Nanobody substitutions against a phytocyanin domain-containing protein

The starting design is a 117-residue nanobody (VHH) that sits against loops and a helical stretch of its target, a phytocyanin domain-containing protein from Petrosaviidae. All structures and binding effects here are computed predictions, not experimental findings.

Target sequence: MAKTLTYTISLLLATLLCLLTTSQAHIKIHIVGGSYGWKIPPTTTFYQDWAKNQTFLVGDKLMFLYTSGLQNVVVGSTEDDFATCQQKNVVDILYQGPSIAELTEAGTHYYYCSVGLHCEGGQKLKINVNASA

Starting binder sequence: DVQLVESGGGVVQPGGSLRLSCVASGYTSGIIVVGWYRQAPGKEREKVAHITNDGKTFYADSAKGRFTISRDESKNTVYLQMNSLRPEDTAAYYCRAALWFGEADYWGQGTLVTVSS

Structure prediction before any mutation:
Amino acid sequence: MAKTLTYTISLLLATLLCLLTTSQAHIKIHIVGGSYGWKIPPTTTFYQDWAKNQTFLVGDKLMFLYTSGLQNVVVGSTEDDFATCQQKNVVDILYQGPSIAELTEAGTHYYYCSVGLHCEGGQKLKINVNASA
Amino acid sequence: DVQLVESGGGVVQPGGSLRLSCVASGYTSGIIVVGWYRQAPGKEREKVAHITNDGKTFYADSAKGRFTISRDESKNTVYLQMNSLRPEDTAAYYCRAALWFGEADYWGQGTLVTVSS
Repeated sequence: MAKTLTYTISLLLATLLCLLTTSQAHIKIHIVGGSYGWKIPPTTTFYQDWAKNQTFLVGDKLMFLYTSGLQNVVVGSTEDDFATCQQKNVVDILYQGPSIAELTEAGTHYYYCSVGLHCEGGQKLKINVNASA
Repeated sequence: DVQLVESGGGVVQPGGSLRLSCVASGYTSGIIVVGWYRQAPGKEREKVAHITNDGKTFYADSAKGRFTISRDESKNTVYLQMNSLRPEDTAAYYCRAALWFGEADYWGQGTLVTVSS
């Protein structure tokens, strides 16, 4: 029992330290949409096209620039919710612009605005986050 | 700004068909998506279908296979073709448009659809 607890604590501390050092070594803040910011886009592919020019790593941050009340950021969890602009399986909703989302895990991440028809008009972002170095 | 005017609603028997029209005027070149919504008595307004300016379409499960959304760019008009109508399709139908330049969504005033024998 004492060895198991010691191993568990040591593993947790090592994992935490690794996350902290990885975050500081490779932190990049991505301004979603660049100077356009986060709003109804001029084309339905605008945010996906923006994302193609980026590399996203664990520890990076997304910054969504918008006026509070006009947009939001739904943090989704499923491809189906993202594709259909639904909120059946929401992780979080950010209401205060500017918003920051930290990329804490590798894999596919989903973000969209649920105000009006904004998501349907292309105010949505799917990214693939790579493990840090 | 845009203005949206719906038409084509009416009374129809179950199994019948109707075609709704949403005519846009104003700054229509800024429209990126048009959606059809409906509100049955005592229920919340729900999206039925939408079409983007590049022609991609989406349908709610209740509409899939029976309704078709389409766009005629030359007339600034979006259609909802409703086939195999059921009593549960009885509602006020509204179009809604989002414009990239204005940041706001716009609603039409609605058109009534009644499906009864």

Numbering is sequential along each chain, with no antibody scheme. Binder residues V33, Y37 and R96 gather around target L117, while binder D105 hydrogen-bonds to that leucine's backbone and to target H118. Binder K47 forms a salt bridge with target E120. Along the target's I40–T44 loop, binder A98 meets I40, W100 meets P42, I32 rests on T43 and T44, and D54 hydrogen-bonds to T44. Each candidate is made from, and compared with, the baseline: the best design so far.

1. Does L99K in CDR3 improve binding, or is it a liability? Prediction: It's a liability. The leucine only grazes target I40, yet with lysine the binder cannot be placed reliably, so the contacts do not explain the loss.

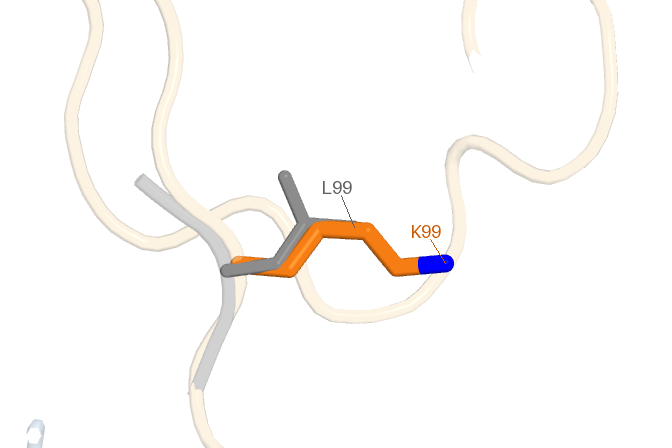
Binder substitution L99K, with the old side chain gray and the new one orange; target residues, blue in other close-ups, are too distant to be drawn. Only one of the repeated predictions is pictured each time, with dashes for its possible hydrogen bonds; the description keeps to bonds found in a majority of the models.

2. What happens to binding if we go with D54R in CDR2 plus L99K? Prediction: It gets much weaker. The aspartate that hydrogen-bonds to target T44 is gone, and no dependable pose emerges. L99K is already unfavorable alone, and the charge reversal probably adds to the harm.

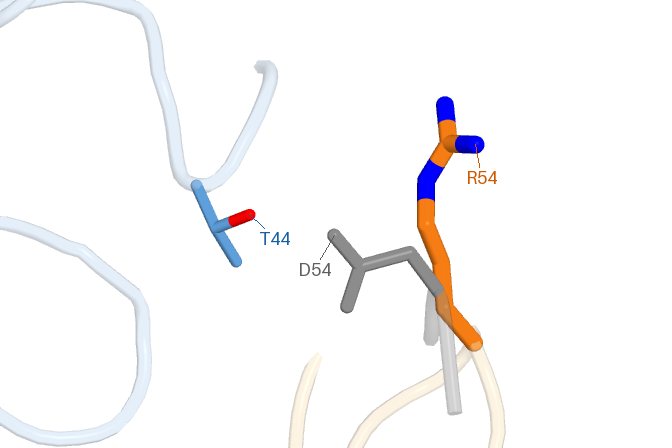
Binder substitution D54R beside target T44.

3. If W100V in CDR3 were adopted, would it be worth keeping? Prediction: Yes, binding improves greatly, and this becomes the baseline. Valine keeps the tryptophan's contact with target P42 but gives up Y36. Binder F101 now lies against both, and binder G102 gains a backbone hydrogen bond with target I40. Removing the bulky ring may let CDR3 settle closer.

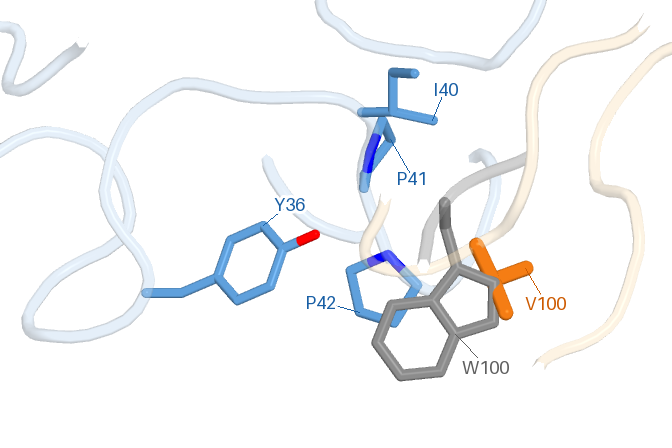
Binder substitution W100V with target Y36, I40, P41 and P42.

4. Does F101G in CDR3 help binding, or hurt it? Prediction: It helps, and is carried forward. Ring packing against target Y36 and P42 gives way to hydrogen bonds from the glycine backbone to Y36 and to the backbone of target I40. Glycine's flexibility plausibly allows this close approach.

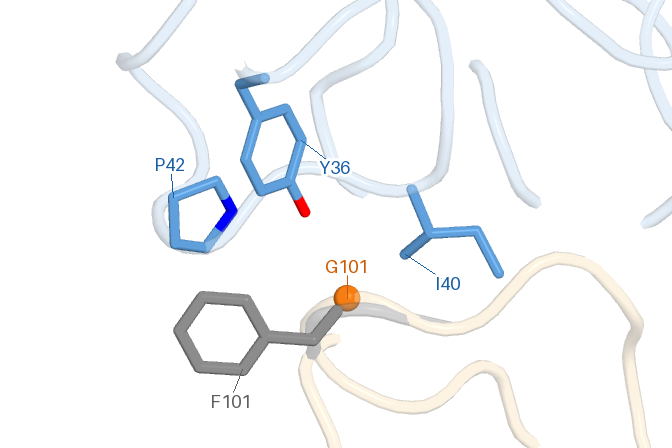
Binder substitution F101G with target Y36, I40 and P42.

5. What happens to binding with R96Y and G102M, both in CDR3? Prediction: It falls sharply. Tyrosine keeps the arginine's packing against target G116 and L117 and adds a hydrogen bond to the L117 backbone. Methionine, however, loses the glycine's backbone bond with target I40, and binder D54 releases target T44. This candidate cannot separate the two effects.

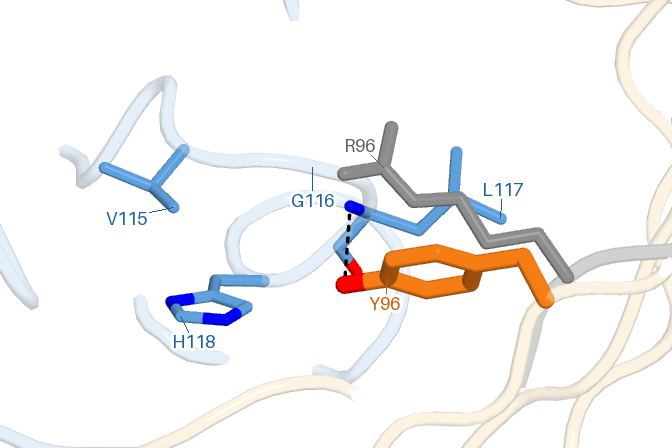
Binder substitution R96Y with target V115 through H118.

6. Would R96L and G101R, both in CDR3, be worth keeping? Prediction: No, binding declines. Leucine still meets target G116 and L117. The new arginine lies against target Y36 and P42, keeps the backbone bond with I40 and adds one with P41. The contacts offer no clear reason for the decline.

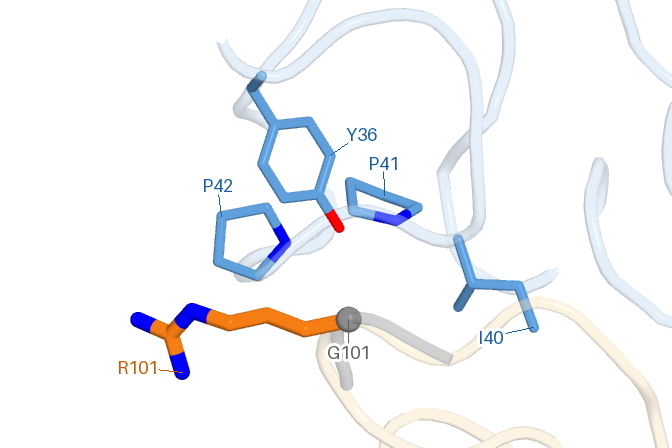
Binder substitution G101R with target Y36, I40, P41 and P42.

7. Do V100M and A104V in CDR3 improve binding, or are they a liability? Prediction: They improve it, and both join the baseline. Methionine rests on target P42 as valine did, while binder position 104 brushes target I40, H118 and now L70. A better hydrophobic fit is plausible, but neither substitution can be credited alone.

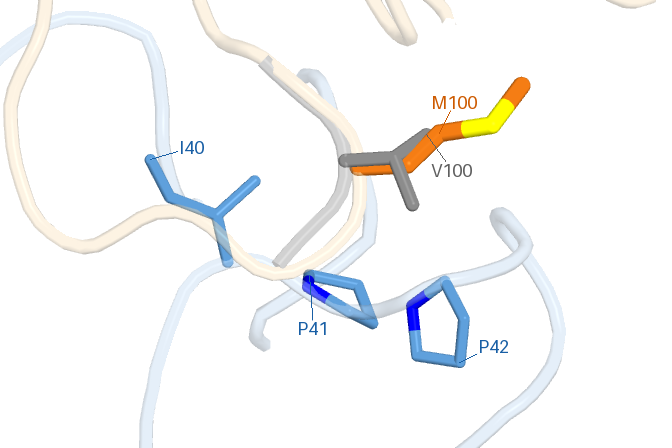
Binder substitution V100M with target I40, P41 and P42.

8. What happens to binding if we go with M100I? Prediction: It's roughly unchanged, so the baseline keeps methionine. Isoleucine also sits on target P42, suggesting that this CDR3 position accepts several medium-sized hydrophobic side chains. Added packing of binder T52 and D54 against target T44 brings no clear benefit.

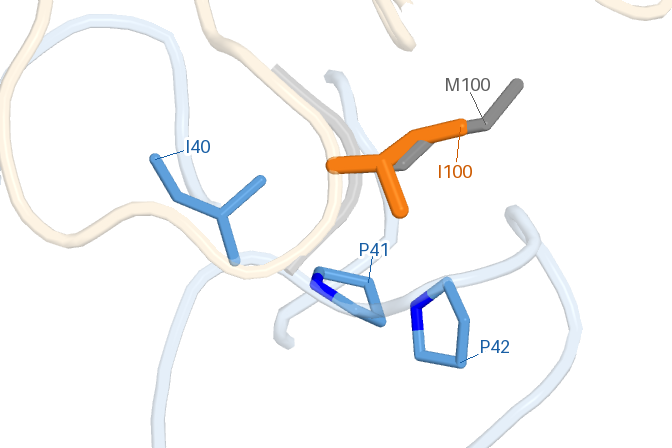
Binder substitution M100I with target I40, P41 and P42.

9. If G101V were adopted, would it be worth keeping? Prediction: No, binding declines. Valine gains packing against target Y36 and P42 and retains the backbone bond with I40, but loses the hydrogen bond to Y36. Phenylalanine and arginine also lack that bond here, so it may matter more than side-chain packing.

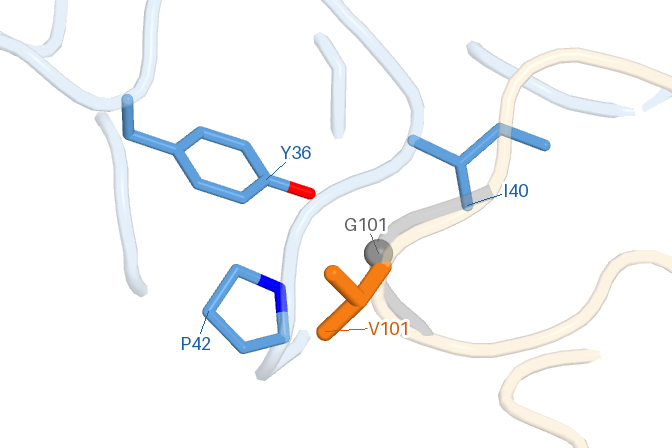
Binder substitution G101V with target Y36, I40 and P42.

10. Do I32V and V34I in CDR1 improve binding, or are they a liability? Prediction: They are a major liability. Shortened to valine, binder position 32 keeps target G121 and picks up I40, but loses P41, T43 and T44. Binder position 34 loses its faint touch on target L117. The shorter reach may be responsible, though neither substitution is tested alone.

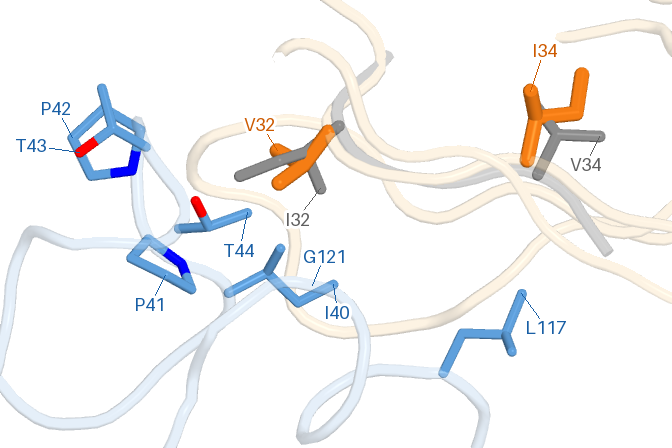
Binder substitutions I32V and V34I with target I40 through T44, L117 and G121.

11. What happens to binding with D105G in CDR3? Prediction: It gets much weaker. Aspartate lies against target G116 and hydrogen-bonds to H118 and the L117 backbone, whereas glycine merely skims H118. The carboxylate appears to be an important polar anchor.

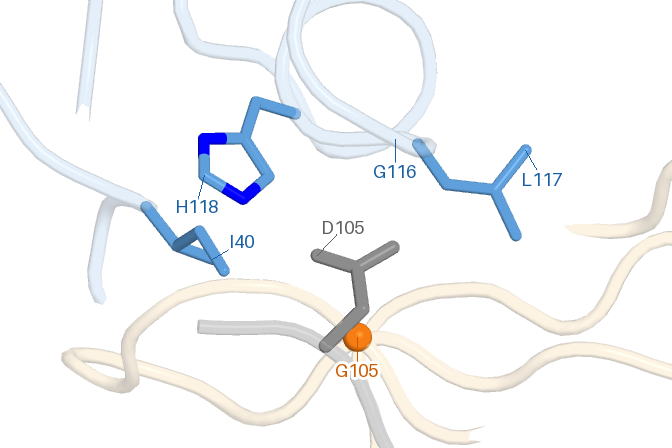
Binder substitution D105G with target I40, G116, L117 and H118.

12. Would G35F in CDR1 together with D54I in CDR2 be worth keeping? Prediction: No, binding declines steeply. The pose becomes uncertain, so any explanation is tentative. Phenylalanine may not fit where glycine just reaches target L117, and isoleucine's side chain cannot replace the aspartate's hydrogen bond to target T44.

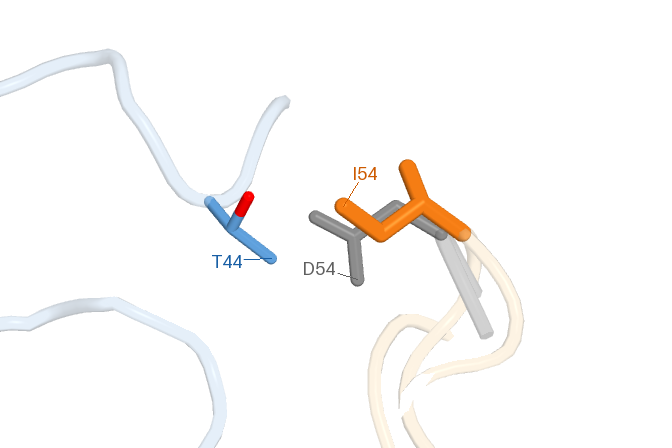
Binder substitution D54I near target T44, with the candidate laid onto the baseline's pose.

13. Does R96Y alone improve binding, or is it a liability? Prediction: It's a liability. Tyrosine again keeps target G116 and L117 and bonds to the L117 backbone. Despite some gains elsewhere, binder I32, D54 and D105 lose contacts with target P41, T44 and G116, respectively. The ring may shift how the whole binder sits.

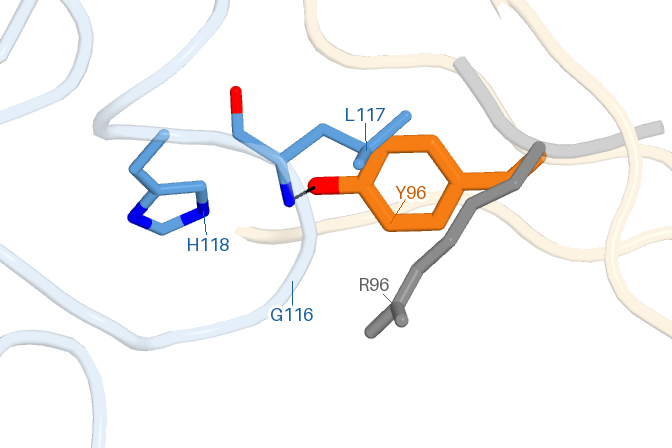
Binder substitution R96Y with target G116, L117 and H118.

14. What happens to binding if we go with V33F in CDR1? Prediction: It gets far weaker. Valine fits against target L117 and G121, while phenylalanine yields no trustworthy placement. The space is probably too tight for an aromatic ring.

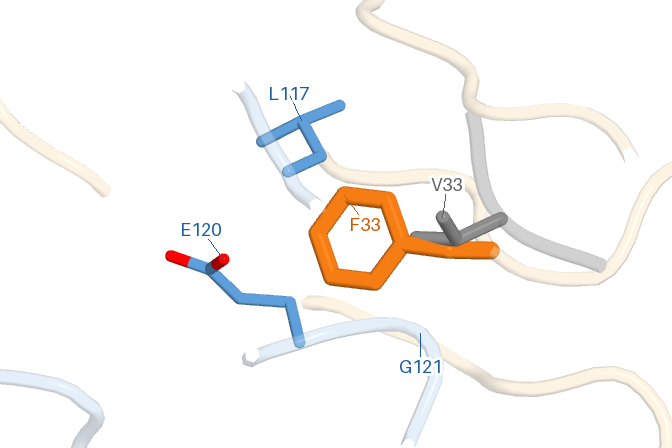
Binder substitution V33F with target L117, E120 and G121.

15. If R96N were adopted, would it be worth keeping? Prediction: No, binding declines. Asparagine reaches target L117 but no longer G116, and binder D54 loses its bond to target T44. As the tyrosine and leucine candidates also fall short, arginine's length, flexibility or charge may suit this position.

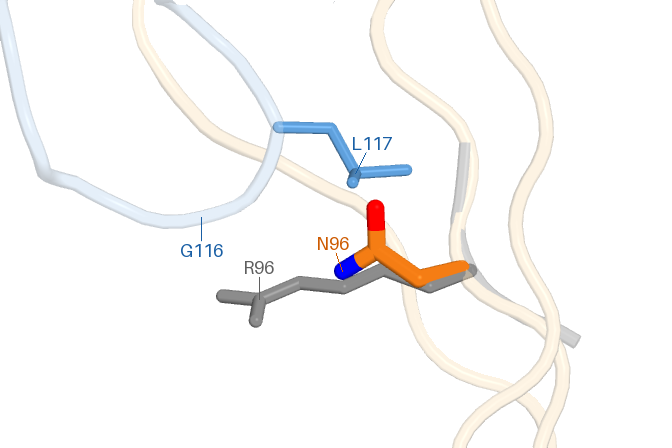
Binder substitution R96N with target G116 and L117.

16. Does A98I in CDR3 help binding, or hurt it? Prediction: It hurts. Alanine contacts target I40, and isoleucine extends to L117 and H118 as well. Yet binder I32, V33 and D54 lose contacts with target P41, G121 and T44, respectively, as though the larger side chain acts as a wedge.

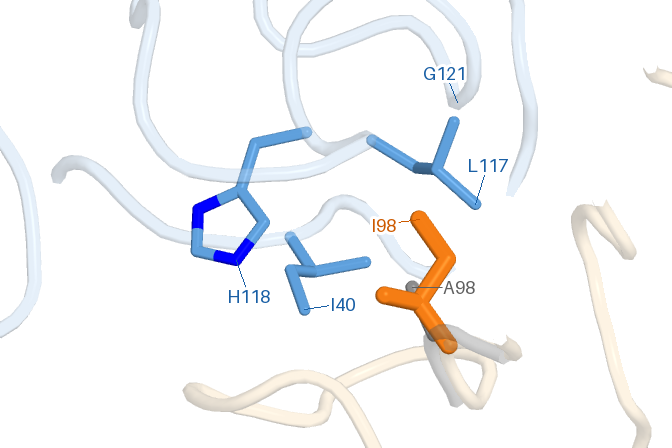
Binder substitution A98I with target I40, L117, H118 and G121.

17. What happens to binding with V34R in CDR1 and A98F in CDR3? Prediction: It drops severely. The valine only grazes target L117 and the alanine meets target I40, and their replacements leave no reliable pose to inspect. Crowding at position 98 would fit the A98I result, but the new charge could also contribute.

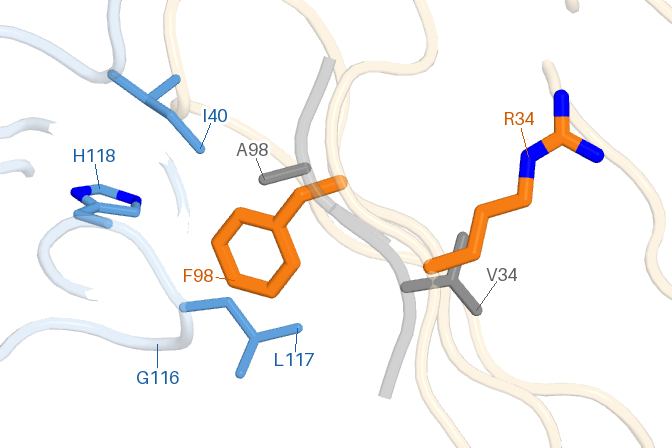
Binder substitutions A98F and V34R with target I40, G116, L117 and H118.

18. Would H50R in CDR2 together with A98L in CDR3 be worth keeping? Prediction: No, binding declines greatly. Arginine keeps the histidine's contact with target E120, adding a salt bridge to it and packing against L117. Leucine extends from target I40 to L117 and H118. Meanwhile binder I32 loses target P41 and T43, and binder K56 approaches the like-charged target K124. Crowding and repulsion may outweigh the gains, though neither substitution is isolated.

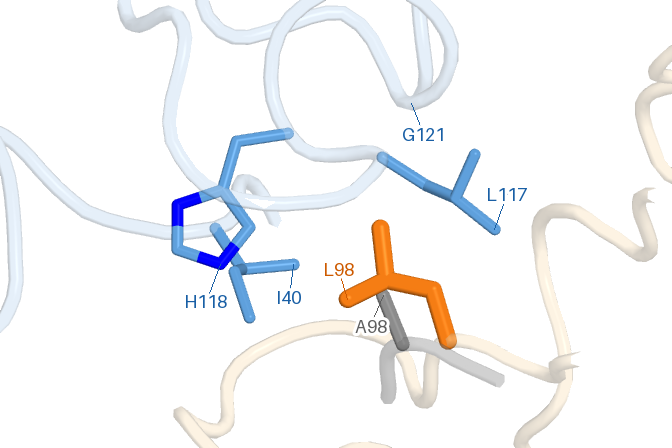
Binder substitution A98L with target I40, L117, H118 and G121.

The best design overall is candidate 7, which carries W100M, F101G and A104V relative to the start. It is predicted to bind far better than the starting design, and its interface is modelled with confidence.

Final binder sequence: DVQLVESGGGVVQPGGSLRLSCVASGYTSGIIVVGWYRQAPGKEREKVAHITNDGKTFYADSAKGRFTISRDESKNTVYLQMNSLRPEDTAAYYCRAALMGGEVDYWGQGTLVTVSS

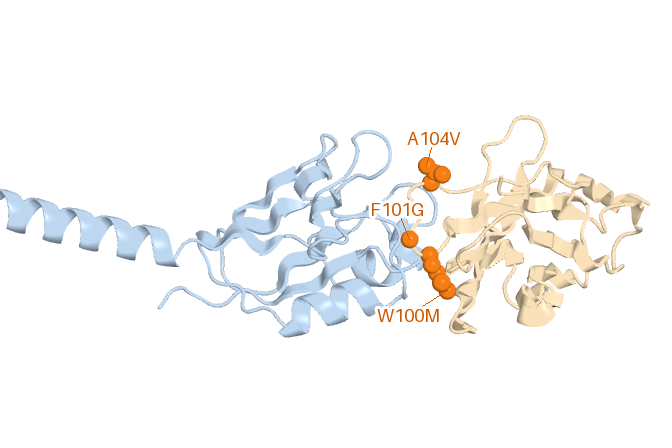
The whole final complex, with the target pale blue, the binder pale orange and side chains that differ from the start as orange spheres.

The predictions favor a CDR3 that lies close along the target's Y36–P42 loop. That means a medium-sized hydrophobic side chain at binder position 100, against target P42, and glycines at 101 and 102 whose backbones bond with target I40. Binder E103 adds contacts with target K39, L70 and Q71, while V104 is supported only in combination with M100.

Around target L117, the predictions favor a compact V33, a small A98, a long R96 and the hydrogen-bonding carboxylate of D105 in the binder. Binder I32, H50 and D54 also seem worth keeping, although each is changed only alongside another substitution, and Y37 and K47 make contacts but are untested. The changes to avoid are added bulk at binder positions 33, 98 and 101, tryptophan at 100, lysine at 99, and loss of R96 or D105. Against this target, extra local contacts often accompany weaker predicted binding, so a substitution is best judged by how the whole interface responds.